Target, the iron-only hydrogenase system regulator from Eubacteriales (possibly one domain of it): MENRIAILGIIVEDRESSGEVNALLHEYGASIIGRMGLPHYRESCSIITIVMDSTIDTINALCGKLGRLKHVQVKSMMAK

Starting design, a 68-residue minibinder: GKVYVEVKRPEAARRYGSKEAEKLLREAEELLREFFGKRISDEDFKAYMEAFRALLSGKGTAYFELSQ

Here is the predicted structure of the unmutated complex.
Amino acid sequence: MENRIAILGIIVEDRESSGEVNALLHEYGASIIGRMGLPHYRESCSIITIVMDSTIDTINALCGKLGRLKHVQVKSMMAK
Amino acid sequence: GKVYVEVKRPEAARRYGSKEAEKLLREAEELLREFFGKRISDEDFKAYMEAFRALLSGKGTAYFELSQ
């Protein structure tokens, strides 16, 4: 019910997963305040950070979906 | 390379005030430094966190130069 601010760090290690990550971020776009990233950092991985303003359930759902993608790592924190 | 920043809801971002934004920045820095680890250099991480500060200030799309 109550909105929280969350910060999600995302590492995408495979170009094939980038499309799926971007699709998920688009799906949750109404919950995202902002996005930043380093695409193809040093030709190794993409680094992404997003700030969400949403319910805990929505934040956890996105984290879970991202975490199921191959070669994608995600870490989140809720602002206190 | 450049840090890409996109602010989707600038009014929502700007509602944090300077005290809340600084606390959020410190907490985010701890999380992201540990999570990204050696994948990002210390110098580039500093620039990345400056881009994050711009995001929380509600500024529009921006690019920040990395040292290379």

The site is a largely hydrophobic sheet face, including target Ile7, Ile11, Met36, Leu38 and Met77. Binder helices lie across it, while a binder strand pairs with its edge. All structures and binding outcomes here are computed, not measured. Residues belong to the binder unless labelled as the target's.

## Step 1: Leu24, Glu27, Ser67

How does p.Leu24Ile/p.Glu27Gln/p.Ser67Asn affect the thermodynamic favourability of binding?

Prediction: It is essentially unaffected. Ile24 only grazes target Ile7, where leucine packs, but Gln27 still rests on target Met77. Position 67 makes no lasting contact. The starting design remains the parent sequence, which only an improvement replaces.

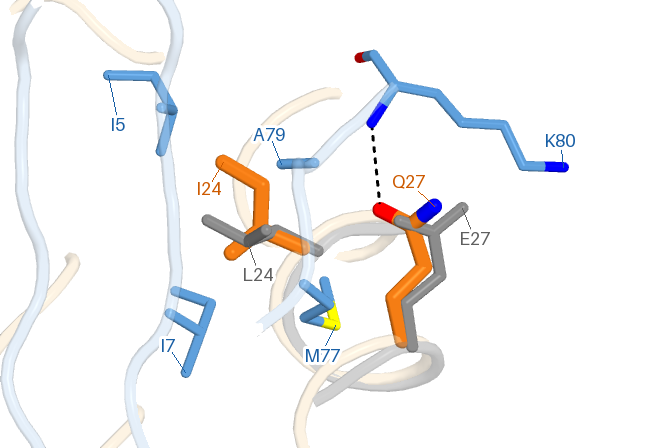
p.Leu24Ile/p.Glu27Gln, old side chains gray and new orange, near target Ile7 and Met77 in blue. The close-ups each come from a single predicted structure, whose polar contacts are dashed; the discussion ignores those that don't recur across predictions.

## Step 2: Leu31, Phe35

Good or bad for binding: p.Leu31Val/p.Phe35Lys?

Prediction: Very bad. No reliable bound arrangement emerges. Phe35 normally covers target Gly9 to Ile11 and Gln73 to Lys75; putting a charge there while shortening Leu31 probably spoils this hydrophobic fit.

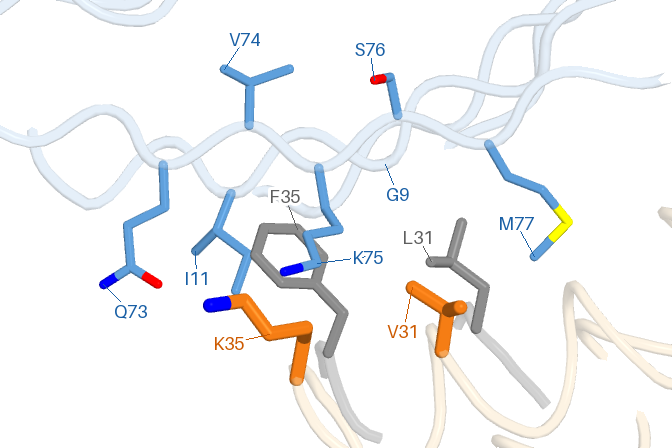
p.Leu31Val/p.Phe35Lys with target Ile11, Lys75 and Met77.

## Step 3: Glu20, Glu27

How does p.Glu20Arg/p.Glu27Gln bind compared with the parent sequence?

Prediction: About as tightly. Arg20 merely brushes target Lys80, and Gln27 retains target Met77. Arg9's salt bridge to target Asp53 disappears without evident cost.

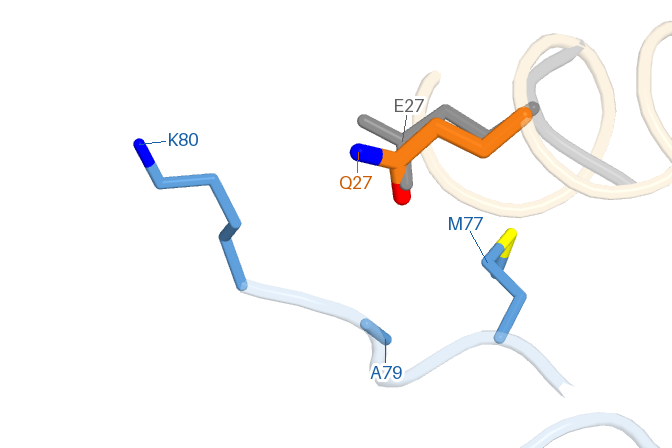
p.Glu27Gln beside target Met77 and Lys80.

## Step 4: Phe35, Asp44

What does p.Phe35Val/p.Asp44Asn do to the favourability of binding?

Prediction: It goes down. Valine, too short to cover the ring's footprint, loses target Ile10, Gln73 and Val74. Neutral Asn44 keeps a hydrogen bond to target Tyr41 but gives up the salt bridge to target Arg42.

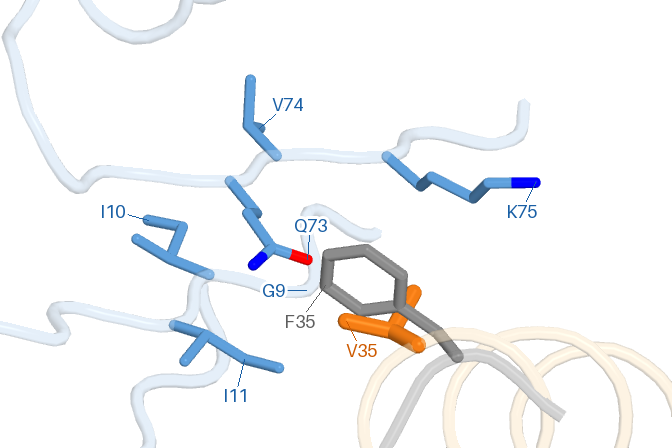
p.Phe35Val over target Gly9, Ile11 and Lys75.

## Step 5: Tyr4, Lys8, Arg39, Asp44

Is p.Tyr4Lys/p.Lys8Leu/p.Arg39Leu/p.Asp44Asn good or bad for binding?

Prediction: Neither. Positions 4 and 8 hydrogen-bond through their backbones, which the new residues do too. Salt bridges to target Glu13 and Arg42 seem dispensable, suggesting that Val35 is the problem in step 4.

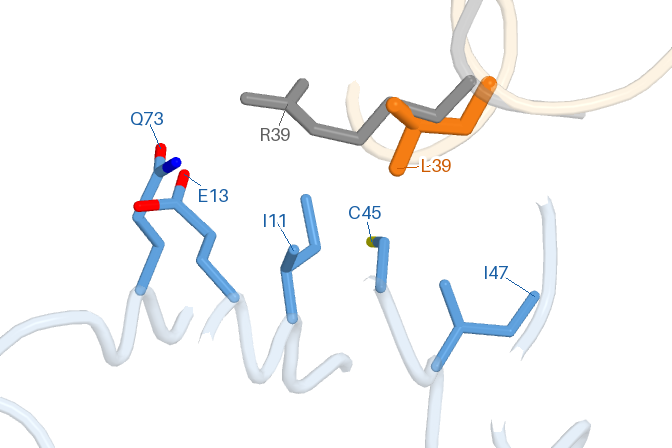
p.Arg39Leu near target Ile11 and Glu13.

## Step 6: Leu32, Phe35

How does p.Leu32Arg/p.Phe35Ser compare with the parent sequence?

Prediction: It binds far more weakly. The binder cannot be placed with confidence. Serine likely leaves Phe35's patch uncovered, while arginine brings bulk and charge where Leu32 skims target Gly9 and Thr49.

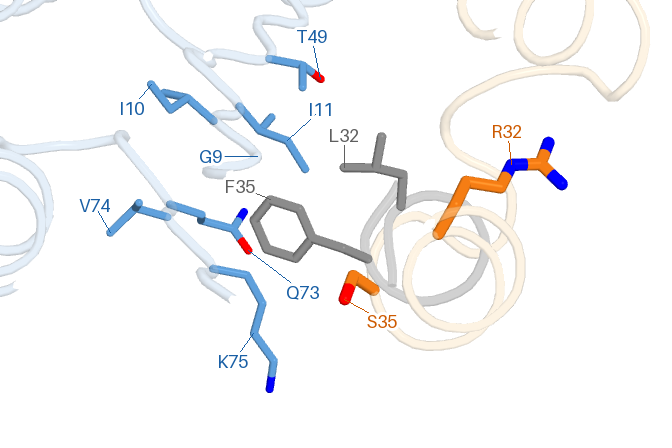
p.Leu32Arg/p.Phe35Ser, overlaid on the parent's pose, near target Gly9, Ile11 and Thr49.

## Step 7: Arg9, Asp44

How does binding favourability respond to p.Arg9Ser/p.Asp44Leu?

Prediction: It falls. Ser9 holds target Ile33 but loses arginine's bonds to target Ala30 and Asp53. Leu44 trades polar bonds for packing against target Leu38 and Tyr41. Either change could be responsible.

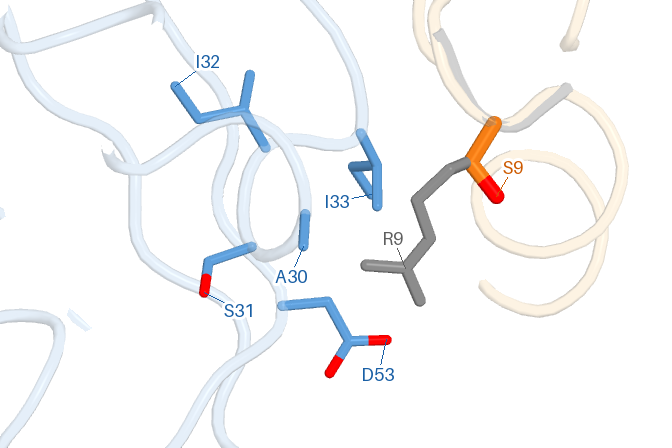
p.Arg9Ser with target Ala30, Ile33 and Asp53.

## Step 8: Lys8, Leu31, Asp44

Good or bad for binding: p.Lys8Ala/p.Leu31Gln/p.Asp44Glu?

Prediction: Bad. Glu44 preserves aspartate's contacts, while position 8 loses its backbone bond to target Ile33. Gln31 still meets target Lys75 and Met77, but a polar amide may suit their greasy stretches less than leucine does.

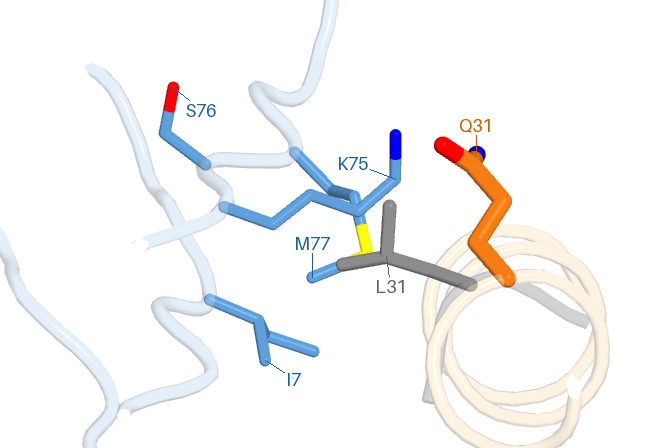
p.Leu31Gln against target Lys75 and Met77.

## Step 9: Lys8, Arg39

How tightly does p.Lys8Arg/p.Arg39Lys bind?

Prediction: Much as the parent sequence does. Both changes conserve charge. Lys39 reproduces arginine's contacts, and Arg8 shifts from target Ile32 to target Gly29 with its backbone bond intact.

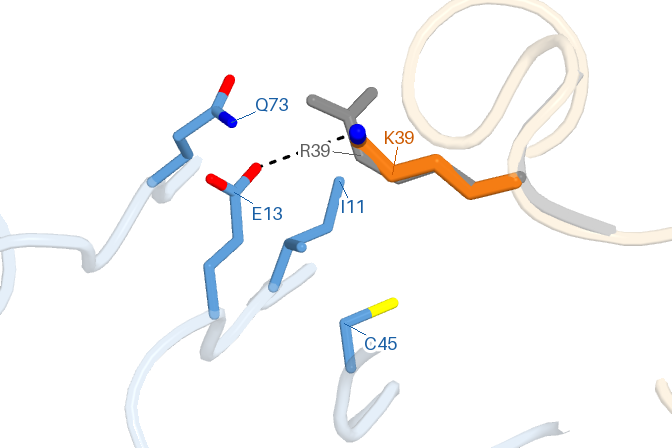
p.Arg39Lys beside target Ile11, Glu13 and Cys45.

## Step 10: Lys8, Leu31, Ser67

How is the favourability of binding affected by p.Lys8Arg/p.Leu31Phe/p.Ser67Asn?

Prediction: It goes up. Phe31 keeps leucine's contacts and adds target Ile7 and Ser76. Arg8 offers only its backbone bond, and Asn67 nothing steady. The broader ring is the likeliest explanation, though it is not tested alone. All three changes carry forward.

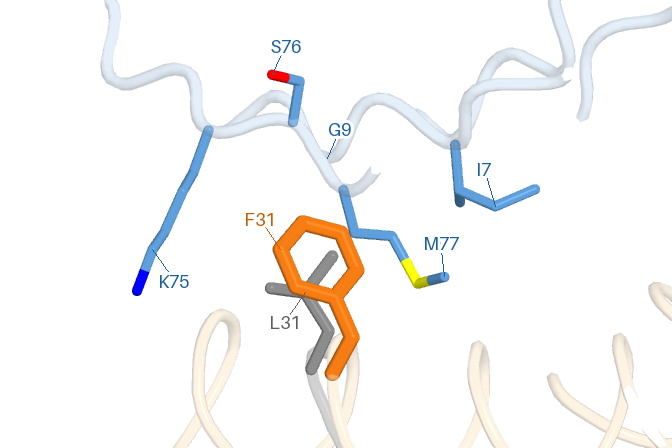
p.Leu31Phe among target Ile7, Lys75, Ser76 and Met77.

## Step 11: Arg9, Tyr16, Ile40, Leu55

Does p.Arg9Tyr/p.Tyr16Asp/p.Ile40Phe/p.Leu55Trp help or hurt binding?

Prediction: It hurts. Phe40 gains packing, but positions 9 and 16 disengage, and Trp55 loses target Arg35 and Met36. Backbone bonds along the target's edge also vanish, perhaps because bulky tryptophan pushes the strands apart.

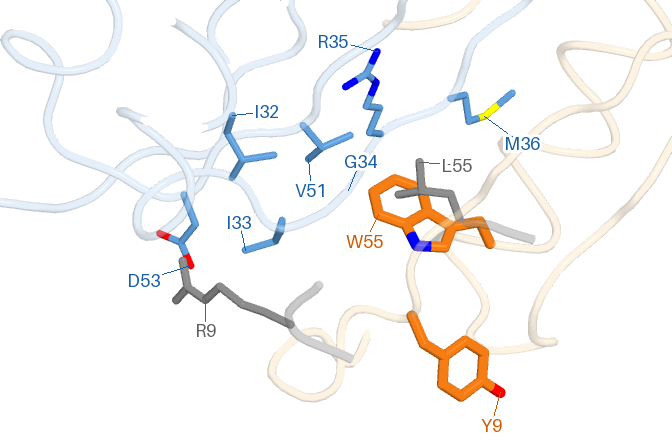
p.Arg9Tyr/p.Leu55Trp near target Ile33, Met36 and Val51.

## Step 12: Arg9, Phe31, Ile40, Tyr48

How does p.Arg9Lys/p.Phe31Tyr/p.Ile40Val/p.Tyr48Phe bind relative to the parent sequence?

Prediction: Far more weakly. Without its hydroxyl, position 48 cannot hydrogen-bond to target Thr49. Tyr31 gains bonds to the target backbone but leaves target Ile7. Lys9 drops the salt bridge, and Val40 shifts to target Leu38 and Ile47. The missing hydroxyl is a plausible, unisolated cause, since polar groups buried without partners are costly.

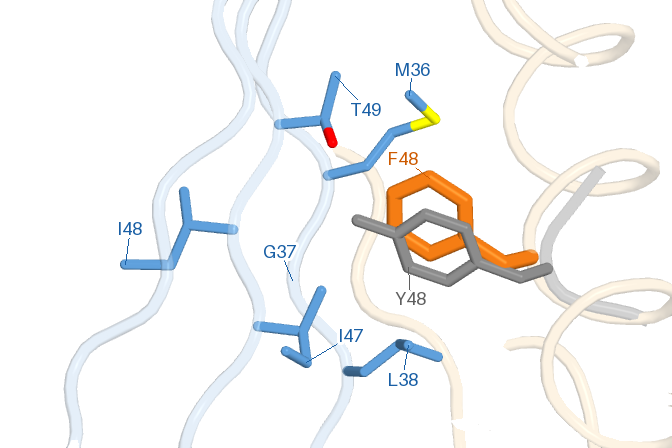
p.Tyr48Phe with target Met36, Leu38 and Thr49.

## Step 13: Lys2, Arg8, Phe35, Arg39

What happens to binding favourability with p.Lys2Phe/p.Arg8Phe/p.Phe35Trp/p.Arg39Tyr?

Prediction: It hardly moves. Trp35 covers much of phenylalanine's patch and hydrogen-bonds to the backbone of target Gly9, so another aromatic appears acceptable. Phe2 stays peripheral, and extra packing by Phe8 and Tyr39 brings no net gain.

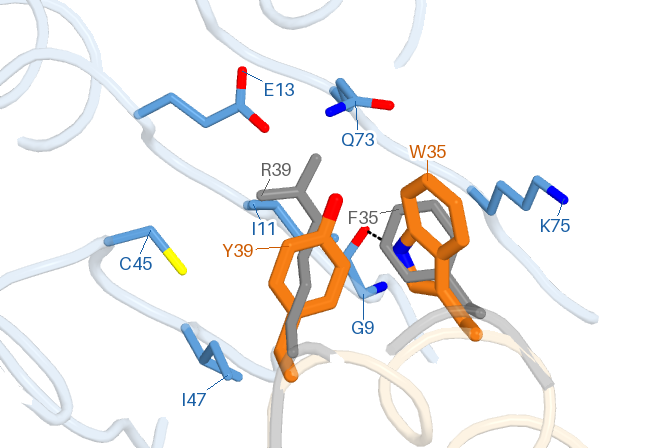
p.Phe35Trp/p.Arg39Tyr over target Gly9, Ile11 and Cys45.

## Step 14: Tyr16, Arg39, Asp44, Leu66

Good or bad for binding: p.Tyr16Met/p.Arg39Glu/p.Asp44Asn/p.Leu66Val?

Prediction: Good. The contacts do not explain why. Met16 leaves target Ile5, Val66 leaves target Tyr41, and salt bridges to target Glu13 and Arg42 are gone. All four changes join the parent sequence.

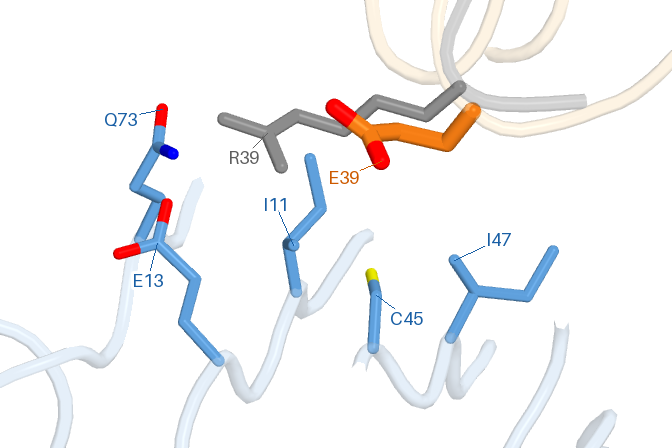
p.Arg39Glu near target Ile11, Glu13 and Cys45.

## Step 15: Arg8, Ala47

How does p.Arg8Ala/p.Ala47Thr bind compared with the parent sequence?

Prediction: More tightly. Ala8 releases target Ile32 but here keeps the backbone bond to target Ile33. Position 47 has no stable contact before or after. The benefit may be indirect, as Glu39 now hydrogen-bonds to the backbone of target Cys45. Both changes are kept.

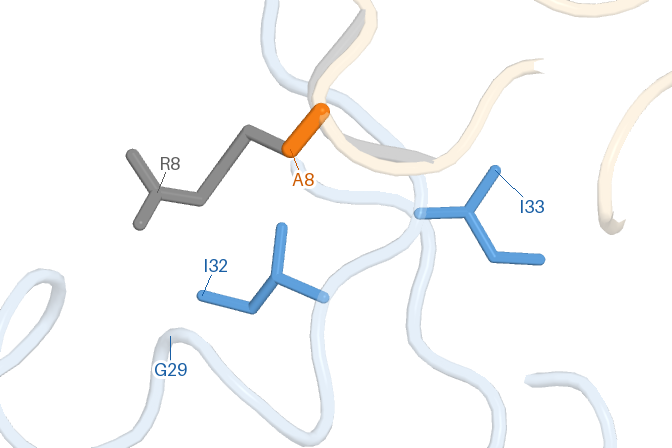
p.Arg8Ala beside target Ile32 and Ile33.

## Step 16: Lys2, Glu27, Phe36, Phe52

How does p.Lys2Arg/p.Glu27Lys/p.Phe36Met/p.Phe52Tyr affect the favourability of binding?

Prediction: It drops sharply. Contacts at 2 and 27 persist, but Met36 loses target Gly9 and Ile11. Tyr52 loses target Thr49 and brings a hydroxyl among nonpolar target Ile7, Met36 and Val51. Both phenylalanine replacements plausibly contribute.

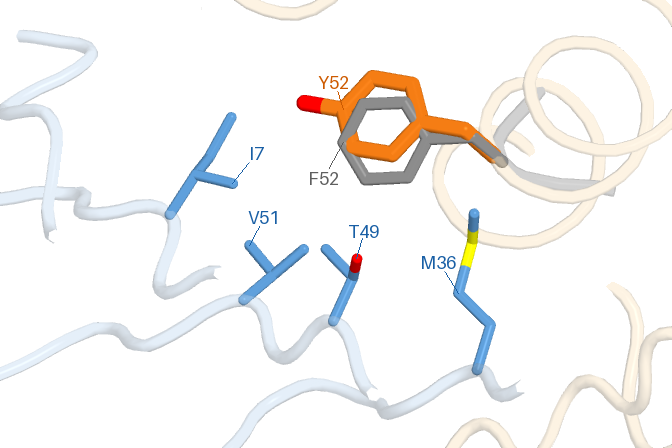
p.Phe52Tyr among target Ile7, Met36 and Val51.

## Step 17: Glu27, Gln68

Is p.Glu27Gln/p.Gln68Asn good or bad for binding?

Prediction: Neither. Packing against target Met77 and Tyr41 survives. Gln27 adds a hydrogen bond to the backbone of target Lys80, which may simply replace one to water.

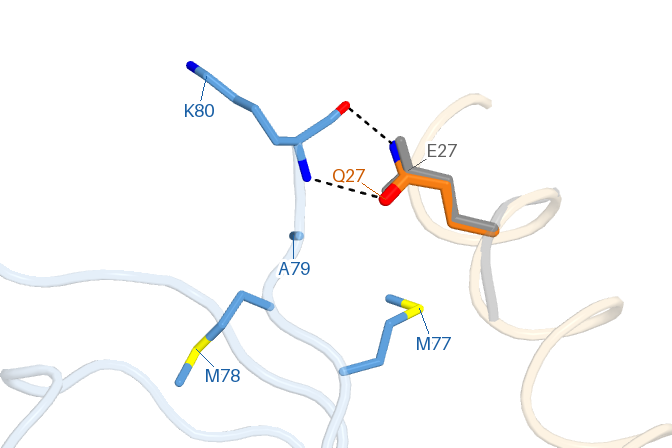
p.Glu27Gln with target Met77 and Lys80.

## Step 18: Lys23, Phe35, Glu39, Leu55

How does p.Lys23Phe/p.Phe35Leu/p.Glu39Asp/p.Leu55Val fare against the parent sequence?

Prediction: It binds much more weakly. Phe23 finds no partner, and the smaller side chains all retreat: Leu35 from target Ile10, Gln73 and Val74, Asp39 from target Ile11 and Cys45, and Val55 from target Arg35 and Val51. These losses probably add up.

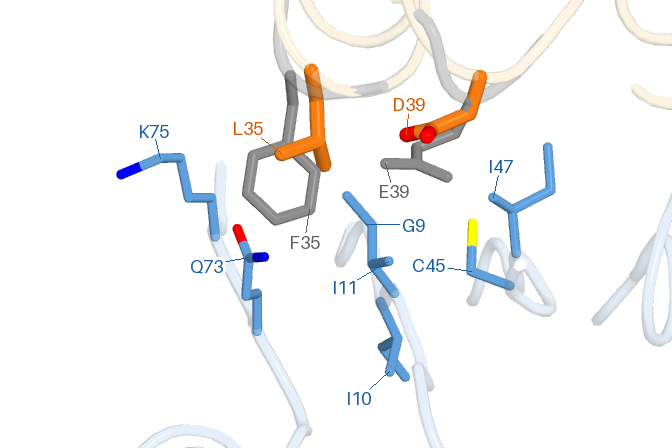
p.Phe35Leu/p.Glu39Asp near target Ile11, Cys45 and Lys75.

## What this target wants

The best design comes from step 15: GKVYVEVARPEAARRMGSKEAEKLLREAEEFLREFFGKEISDENFKTYMEAFRALLSGKGTAYFEVNQ

It carries p.Lys8Ala/p.Tyr16Met/p.Leu31Phe/p.Arg39Glu/p.Asp44Asn/p.Ala47Thr/p.Leu66Val/p.Ser67Asn and is predicted to bind far better than the start, with a confidently modelled interface.

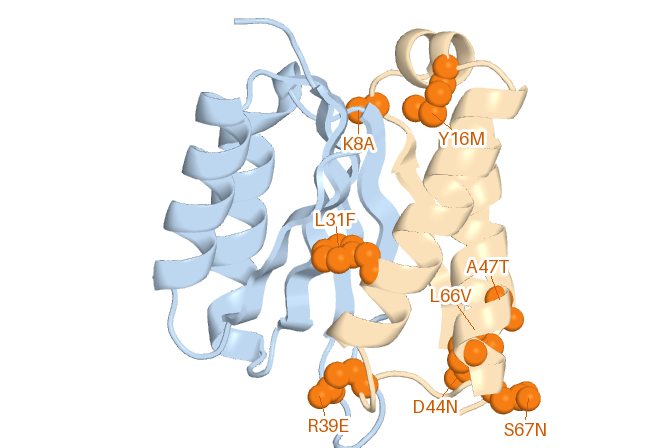
The final complex, target pale blue and binder pale orange, with changed side chains as orange spheres.

The predictions favour broad aromatic cover of the sheet: Phe31 against target Ile7 and Met77, Phe35 (or tryptophan) and Phe36 over target Gly9 and Ile11, and Phe52 beside target Val51. Tyr48 adds hydrogen bonds to target Thr49, and medium-sized Leu55 fits against target Met36. Because changes come in groups, these individual preferences are inferences.

At the edge, the predictions favour backbone pairing through positions 4, 6, 8 and 9. Position 8 accepts varied side chains, whereas every variant replacing Arg9 fares worse. Peripheral salt bridges appear optional. What to avoid, on this evidence, is a small or charged residue at 35, added polarity at 31 or 52, and losing the ring at 36 or the hydroxyl at 48.